Engineer: The target is an ABC transporter from Bacillales, possibly a single domain of it: MIKTDKSLLDIYFDWEDKLDNDEWYFSNSFESITKDMSSEEAFNYIPNVIEMLFKLDDDFLIWETLYFLIELYNIANTTQIHPFLERNWSLLKIHIKKYDDSYATPFKELKRHLRITESTADSTKRVR

The starting nanobody, numbered sequentially along its chain, is: QVQLVESGGGLVQAGGSLRLSCAASGFNLFFYNTAWFRRAPGKEREFVAAIGRWRDKTFYTDSVKGRFTISRDHAKNTVSLQMNSLRPEDTAVYYCATRYTGDEYEYWGQGTRVTVSA

Modelled complex:
């Protein structure tokens, strides 16, 4: 079952006040989720973060959460795209673009890590 | 390519003003903490001012408080340092630098020279 983890949801509750009191609030909060994770646990957590991204409607929060996703992949130590992310990739791109190209940096970094190449013509024109 | 470029330095008489600008390309300064540092001849680089990525919180070293103002322009993707009431001891090369969530600044510009004559 893919439910958004309550520990993750709680990070975003009243987040502006929490961040006002601690400039490292998000990095500390995400670290507390991941600190004891194995690589397998980090990979299996990815759907939680993807679901969280779809709930977010704030550009700052989307930026923070994309960097959290990149950190999960660093812990997972893999270039394998999670099946849940693969299924939802197009919808995630559309969702992120609503909030300005400002997210290009972490999103480009995620694509680079996963070795995702996107053609405007899509897919299949490579000659081999 | 990620790049920071400082501008606005020059020669000015004591009591005068300069406005430095730090422009970013390849990334969005809005999401980074940005600071100005300076290095006077023969001295170590020292912190001058910073502006936070959340709500533009500002911080200043004591010797520049009340004289220097750091600000950010999201639309231009720049951070500026307005320097008023300049003193000969403000003579230095000024660098802008950015950090995300760590304590260390990761990206640095090449610097802009400020000379304050007596």
């Amino acid at each position: 079952m893919i439910k958004t983890d309550k520990s993750l949801l709680d990070i975003y509750f009243d987040w502006e006040d929490k961040l006002d009191n601690d400039e490292w609030y998000f990095s500390n909060s995400f670290e507390s989720i991941t600190k004891d994770m194995s690589s397998e646990e980090a990979f299996n957590y990815i759907p939680n973060v993807i679901e969280m991204l779809f709930k977010l409607d704030d550009d700052f929060l989307i930026w923070e959460t994309l960097y959290f996703l990149i950190e999960l992949y660093n812990i997972a130590n893999t270039t394998q795209i999670h099946p849940f992310l693969e299924r939802n990739w197009s919808l995630l791109k559309i969702h992120i673009k609503k909030y300005d190209d400002s997210y290009a940096t972490p999103f480009k970094e995620l694509k680079r890590h996963l070795r995702i190449t996107e053609s405007t013509a899509d897919s299949t024109k490579r000659v081999r | 390519q990620v790049q920071l470029v400082e501008s606005g330095g020059g020669l000015v008489q004591a009591g005068g003003s300069l406005r430095l600008s730090c422009a970013a390309s390849g990334f969005n300064l809005f999401f980074y903490n940005t600071a100005w540092f300076r290095r006077a001849p023969g001295k170590e680089r020292e912190f001058v001012a910073a502006i936070g990525r959340w709500r533009d919180k500002t911080f200043y070293t004591d010797s520049v408080k009340g004289r220097f103002t750091i600000s950010r322009d999201h639309a231009k993707n720049t951070v500026s340092l307005q320097m008023n009431s300049l003193r000969p001891e403000d003579t230095a090369v000024y660098y802008c630098a950015t950090r995300y969530t760590g304590d260390e600044y990761e990206y640095w510009g090449q610097g802009t020279r400020v000379t304050v004559s007596a």

All structures and binding effects here are computed rather than measured.

The binder's Trp54, in CDR2, rests against the target's Trp15, Glu16, Leu19 and Phe60 and hydrogen-bonds to Asp20. How does Trp54 to Tyr fare against the start?

Analyst: It is predicted to fare worse, so Trp54 stays. No reliable pose emerges, but tyrosine's smaller ring may cover this largely hydrophobic, helical patch less well.

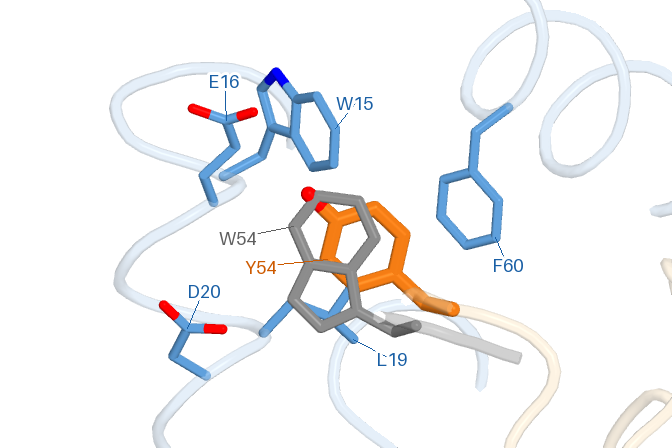
Trp54 to Tyr, with the old side chain gray, the new one orange, and target Trp15, Glu16, Leu19, Asp20 and Phe60 blue. Throughout, dashed lines are the polar contacts of just the one model drawn; the text counts only contacts that most of the models share.

Engineer: Gly102, in CDR3, only grazes the target's Trp24. How would Gly102 to Asp change engagement?

Analyst: It strengthens predicted engagement and becomes the running best. Asp102 lies against Trp24, perhaps supplying surface that glycine lacks. The binder's Asn33 also gains contact with Trp24, and both Asn33 and the Arg53 backbone hydrogen-bond to target Glu23. In exchange, binder Lys57, Arg99 and Thr101 lose their links to target Asp20, Glu23 and Ser27, respectively.

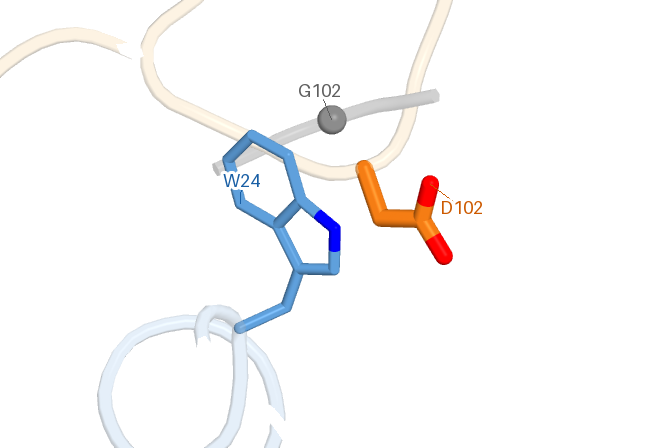
Gly102 to Asp beside target Trp24, with the old binder laid onto the new pose.

Engineer: Arg53, in CDR2, forms a salt bridge with the target's Glu64, hydrogen-bonds to Glu23 and leans on Trp24. Claim: Arg53 to Ser beats the running best. Agree or disagree?

Analyst: Disagree; it is predicted to bind far worse, with no dependable pose. Serine is short and neutral, so it probably cannot replace either the salt bridge or the packing.

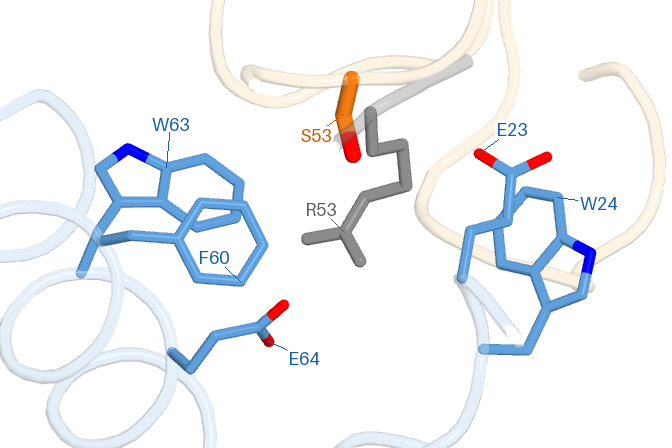
Arg53 to Ser, overlaid on the earlier pose, near target Glu23, Trp24 and Glu64.

Engineer: Tyr100, in CDR3, hydrogen-bonds to the target's Glu64 and sits against Tyr67. How does Tyr100 to Leu fare?

Analyst: About equally in the predictions, so Tyr100 stays. Leucine keeps the contact with Tyr67, which suggests the hydrogen bond is dispensable.

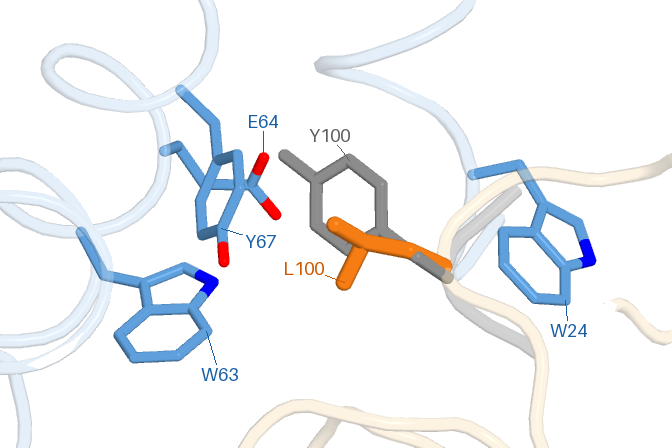
Tyr100 to Leu near target Trp63, Glu64 and Tyr67.

Engineer: The binder's Trp54 now also presses against target Asp20. How would Trp54 to Tyr change engagement with Asp102 in place?

Analyst: It greatly weakens predicted engagement, and the variant cannot be placed with confidence. The broad indole ring still seems to matter.

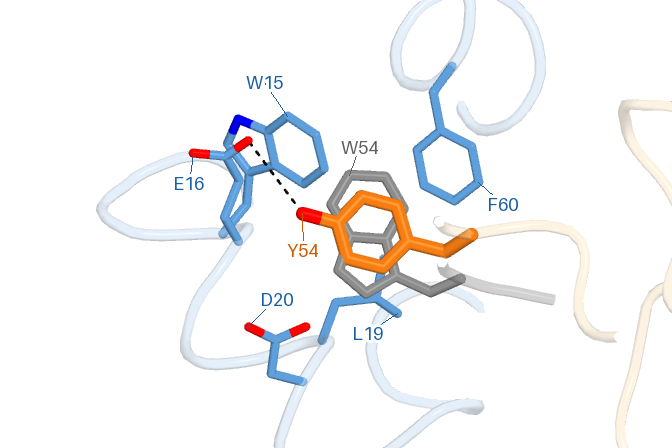
Trp54 to Tyr among target Trp15, Glu16, Leu19, Asp20 and Phe60.

Engineer: Tyr100 to Phe keeps the binder's ring, which meets target Tyr67, and removes the hydroxyl at a position bonded to target Glu64. Claim: this variant binds better. Agree or disagree?

Analyst: Disagree; its computed binding is far worse, and its pose is uncertain. The contacts don't explain this, since leucine also lacks the hydroxyl and is tolerated.

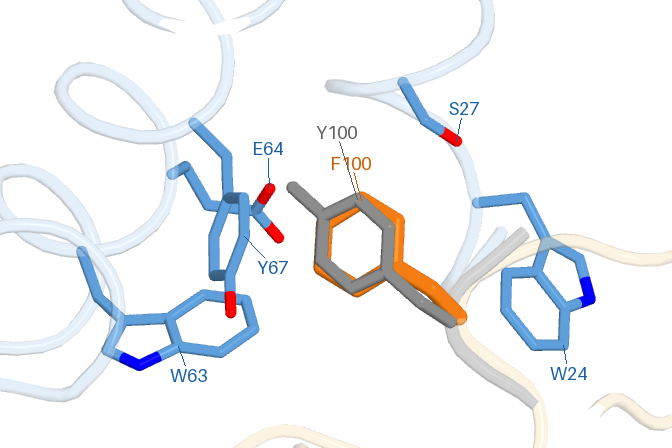
Tyr100 to Phe, overlaid on the earlier pose, near target Trp63, Glu64 and Tyr67.

Engineer: Asp103, in CDR3, has no consistent contact with the target. How does Asp103 to Lys compare with the running best?

Analyst: It is predicted to fare better and is carried forward with Asp102. Lys103 forms a salt bridge with Glu31 on a target helix, and the binder's Thr101 regains target Ser27. A long, positive side chain likely suits this acidic surface better than a short, negative one.

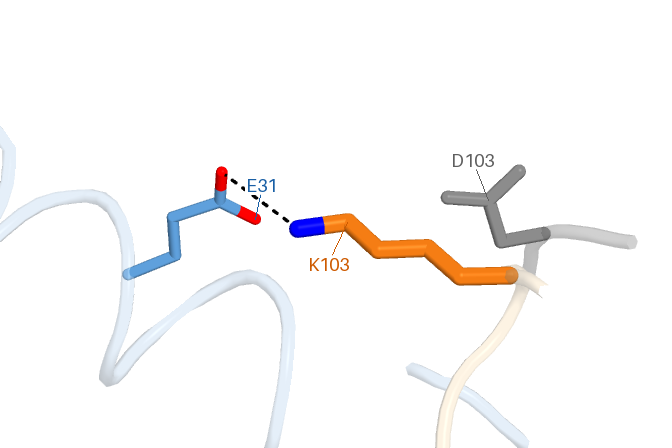
Asp103 to Lys beside target Glu31.

Engineer: The binder's Asp102 now touches and hydrogen-bonds to target Trp24, while Lys103 pairs with target Glu31. How would Asp102 to Leu plus Lys103 to Asp change engagement?

Analyst: They sharply weaken predicted engagement, leaving no trustworthy pose. Undoing the salt bridge probably contributes, but leucine's share cannot be separated out.

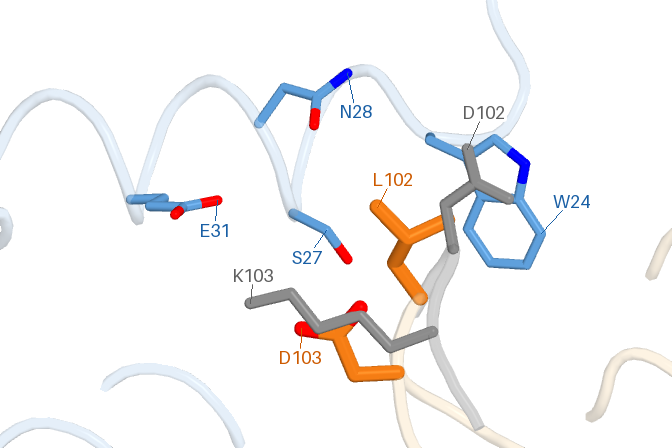
Asp102 to Leu and Lys103 to Asp near target Trp24, Ser27, Asn28 and Glu31.

Engineer: Tyr32, in CDR1, rests on the target's Trp63. Claim: Tyr32 to Val makes a better binder. Agree or disagree?

Analyst: Disagree; it is expected to bind worse. Valine only brushes Trp63, probably because it lacks the ring's reach. The binder's Arg53 gains packing against target Glu23 and Phe60, apparently too little to compensate.

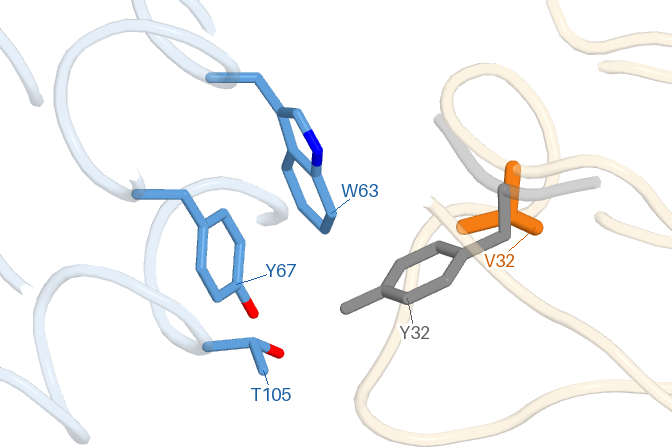
Tyr32 to Val near target Trp63, Tyr67 and Thr105.

Engineer: The binder's Trp54 still spans the target's Trp15, Glu16, Leu19, Asp20 and Phe60. How does Trp54 to Ser fare?

Analyst: Far worse in the predictions, with no convincing placement. Serine can hydrogen-bond, but it would presumably leave most of that patch uncovered.

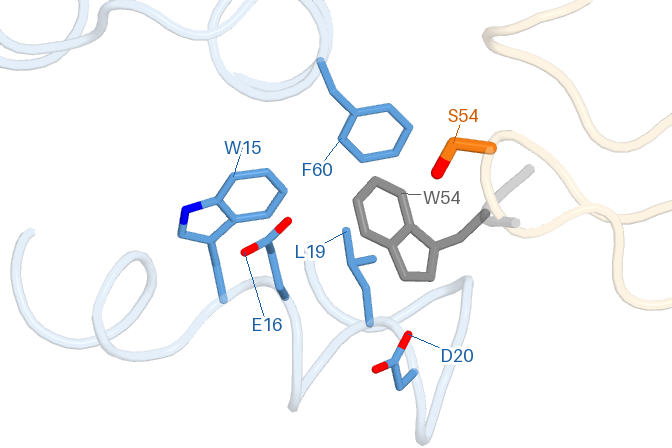
Trp54 to Ser, overlaid on the earlier pose, near target Trp15, Leu19, Asp20 and Phe60.

Engineer: Next to that tryptophan, the binder's Arg53 holds target Glu23, Trp24 and Glu64. What would Arg53 to Glu plus Trp54 to Tyr do to engagement?

Analyst: Modelled engagement becomes far weaker, and the pose is unresolved. Glutamate may be repelled by the target's acids, but the tyrosine swap is already harmful alone, so the blame cannot be apportioned.

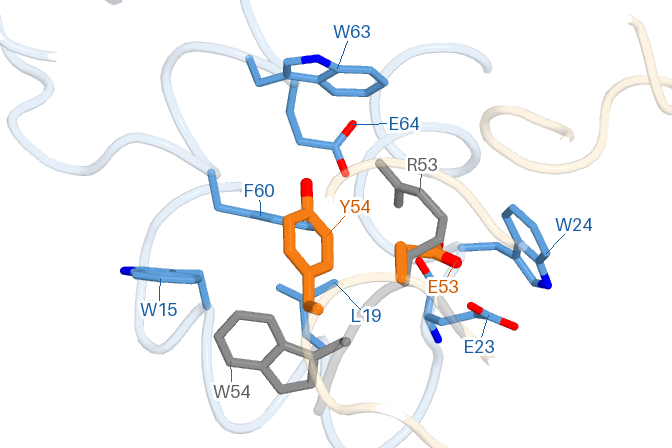
Arg53 to Glu and Trp54 to Tyr, overlaid on the earlier pose, near target Trp15, Glu23, Phe60 and Glu64.

Engineer: Arg99, in CDR3, lies against the target's Trp24. Claim: Arg99 to Trp improves on the running best. Agree or disagree?

Analyst: Disagree; predicted binding is far worse. Without a reliable pose the cause is unclear, though a rigid indole may not fit where flexible arginine does, and the swap removes a positive charge near an acidic surface.

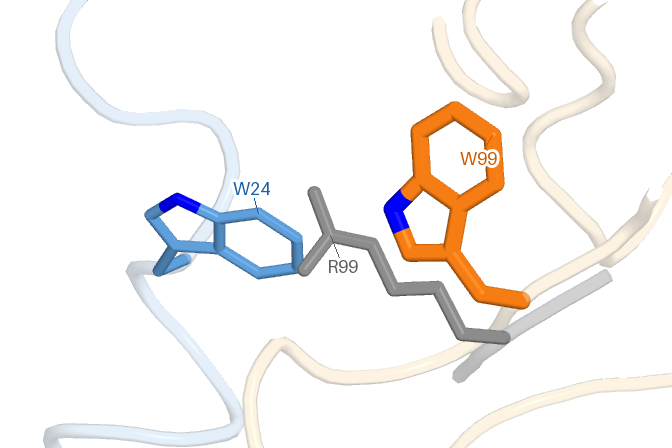
Arg99 to Trp beside target Trp24.

Engineer: Back at the binder's Arg53, with its target partners Glu23, Trp24 and Glu64, how does Arg53 to Thr fare?

Analyst: It is predicted to fare far worse, and no clear binding mode appears. Like serine and glutamate, threonine lacks arginine's length and positive charge, so that combination probably matters.

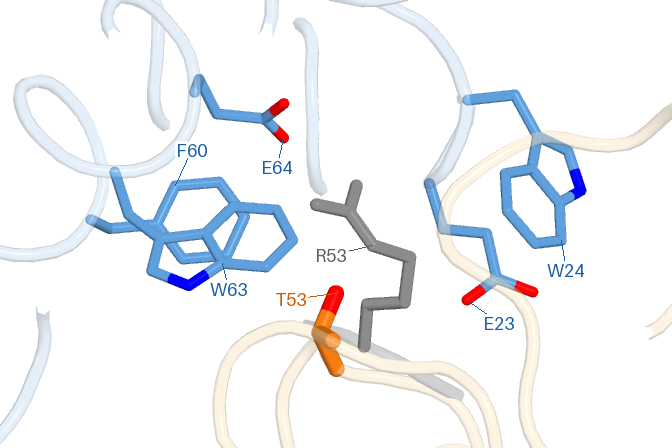
Arg53 to Thr, overlaid on the earlier pose, near target Glu23, Trp24 and Glu64.

Engineer: The binder's Trp54 covers the target patch around Trp15 and bonds to Asp20. With Lys103 present, how would Trp54 to Tyr alone change engagement?

Analyst: It weakens predicted engagement greatly. Tyrosine keeps the target's Trp15, Leu19 and Phe60 but loses Glu16 and Asp20. Binder Phe59 gains contact with target Glu23, while binder Arg53 loses its hydrogen bonds there and Tyr32 leaves target Trp63. The indole seems to combine packing with polar reach, and may also position its neighbours.

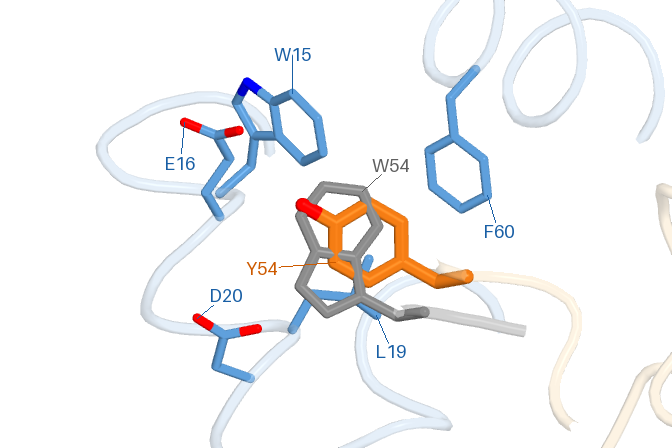
Trp54 to Tyr among target Trp15, Glu16, Leu19, Asp20 and Phe60.

Engineer: In CDR1, Phe30 skims the target's Phe60, and Phe31 sits against target Phe60, Trp63 and Ser102. Claim: Phe30 to Arg plus Phe31 to Tyr binds better. Agree or disagree?

Analyst: Agree, it is predicted to bind better and becomes the running best. Arg30 forms a salt bridge with target Asp59. Tyr31 hydrogen-bonds to the same aspartate while keeping Phe60 and Trp63. Engaging that acid plausibly helps, though neither swap can take the credit alone.

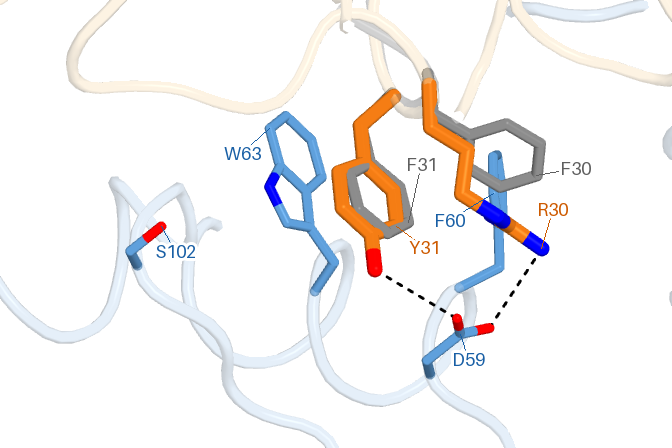
Phe30 to Arg and Phe31 to Tyr near target Asp59, Phe60, Trp63 and Ser102.

Engineer: With the binder's Tyr31 touching target Asp59, Phe60 and Trp63, how would Tyr31 to Val change engagement?

Analyst: It weakens computed engagement, so Tyr31 stays. Valine meets the target's Trp63 and Tyr67 but gives up Asp59 and Phe60. Binder Asn28 gains contact with Trp63 as Tyr32 and Tyr100 lose it, and binder Gly26 loses its backbone hydrogen bond to target Thr105. The smaller side chain probably changes how the loops sit.

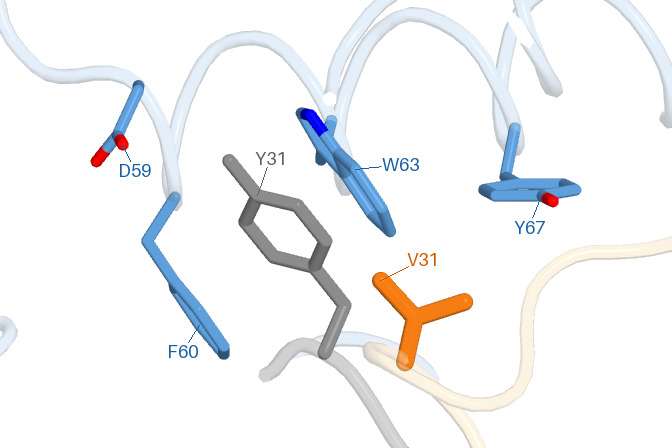
Tyr31 to Val near target Asp59, Phe60, Trp63 and Tyr67.

Engineer: Which variant ranks highest overall?

Analyst: The one carrying Phe30 to Arg, Phe31 to Tyr, Gly102 to Asp and Asp103 to Lys. It is predicted to bind far better than the start, with moderate confidence in its modelled interface. Its sequence is: QVQLVESGGGLVQAGGSLRLSCAASGFNLRYYNTAWFRRAPGKEREFVAAIGRWRDKTFYTDSVKGRFTISRDHAKNTVSLQMNSLRPEDTAVYYCATRYTDKEYEYWGQGTRVTVSA

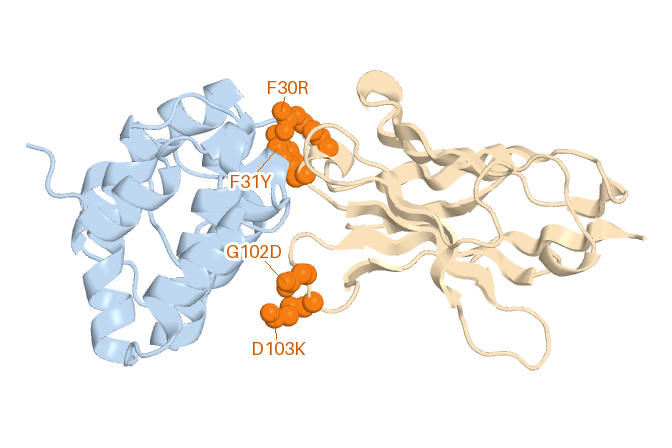
The final complex, with the target pale blue, the binder pale orange and side chains that differ from the start as orange spheres.

Engineer: What does this target want from a binder?

Analyst: The predictions favor large side chains against its aromatic residues and positive charges facing its acids. In CDR2, that means Trp54 on the target patch of Trp15, Leu19 and Phe60, and Arg53 reaching target Glu23, Trp24 and Glu64. Binder Arg55 pairs with target Glu16 and Asp20, though no variant tests it.

In CDR1, they favor aromatic rings at 31 and 32 against target Trp63, with Arg30 and Tyr31 together engaging target Asp59. In CDR3, they favor Arg99 and Asp102 against target Trp24, and Lys103 facing target Glu31. Asp102 shows that an acid can suit the right spot even on an acidic target. Position 100 accepts tyrosine or leucine against target Tyr67.

They argue against shrinking Trp54, replacing Arg53 with a short or acidic residue, and putting valine at 31 or 32, tryptophan at 99 or aspartate at 103. Even swaps that look conservative, such as Trp54 to Tyr and Tyr100 to Phe, can carry a large predicted cost.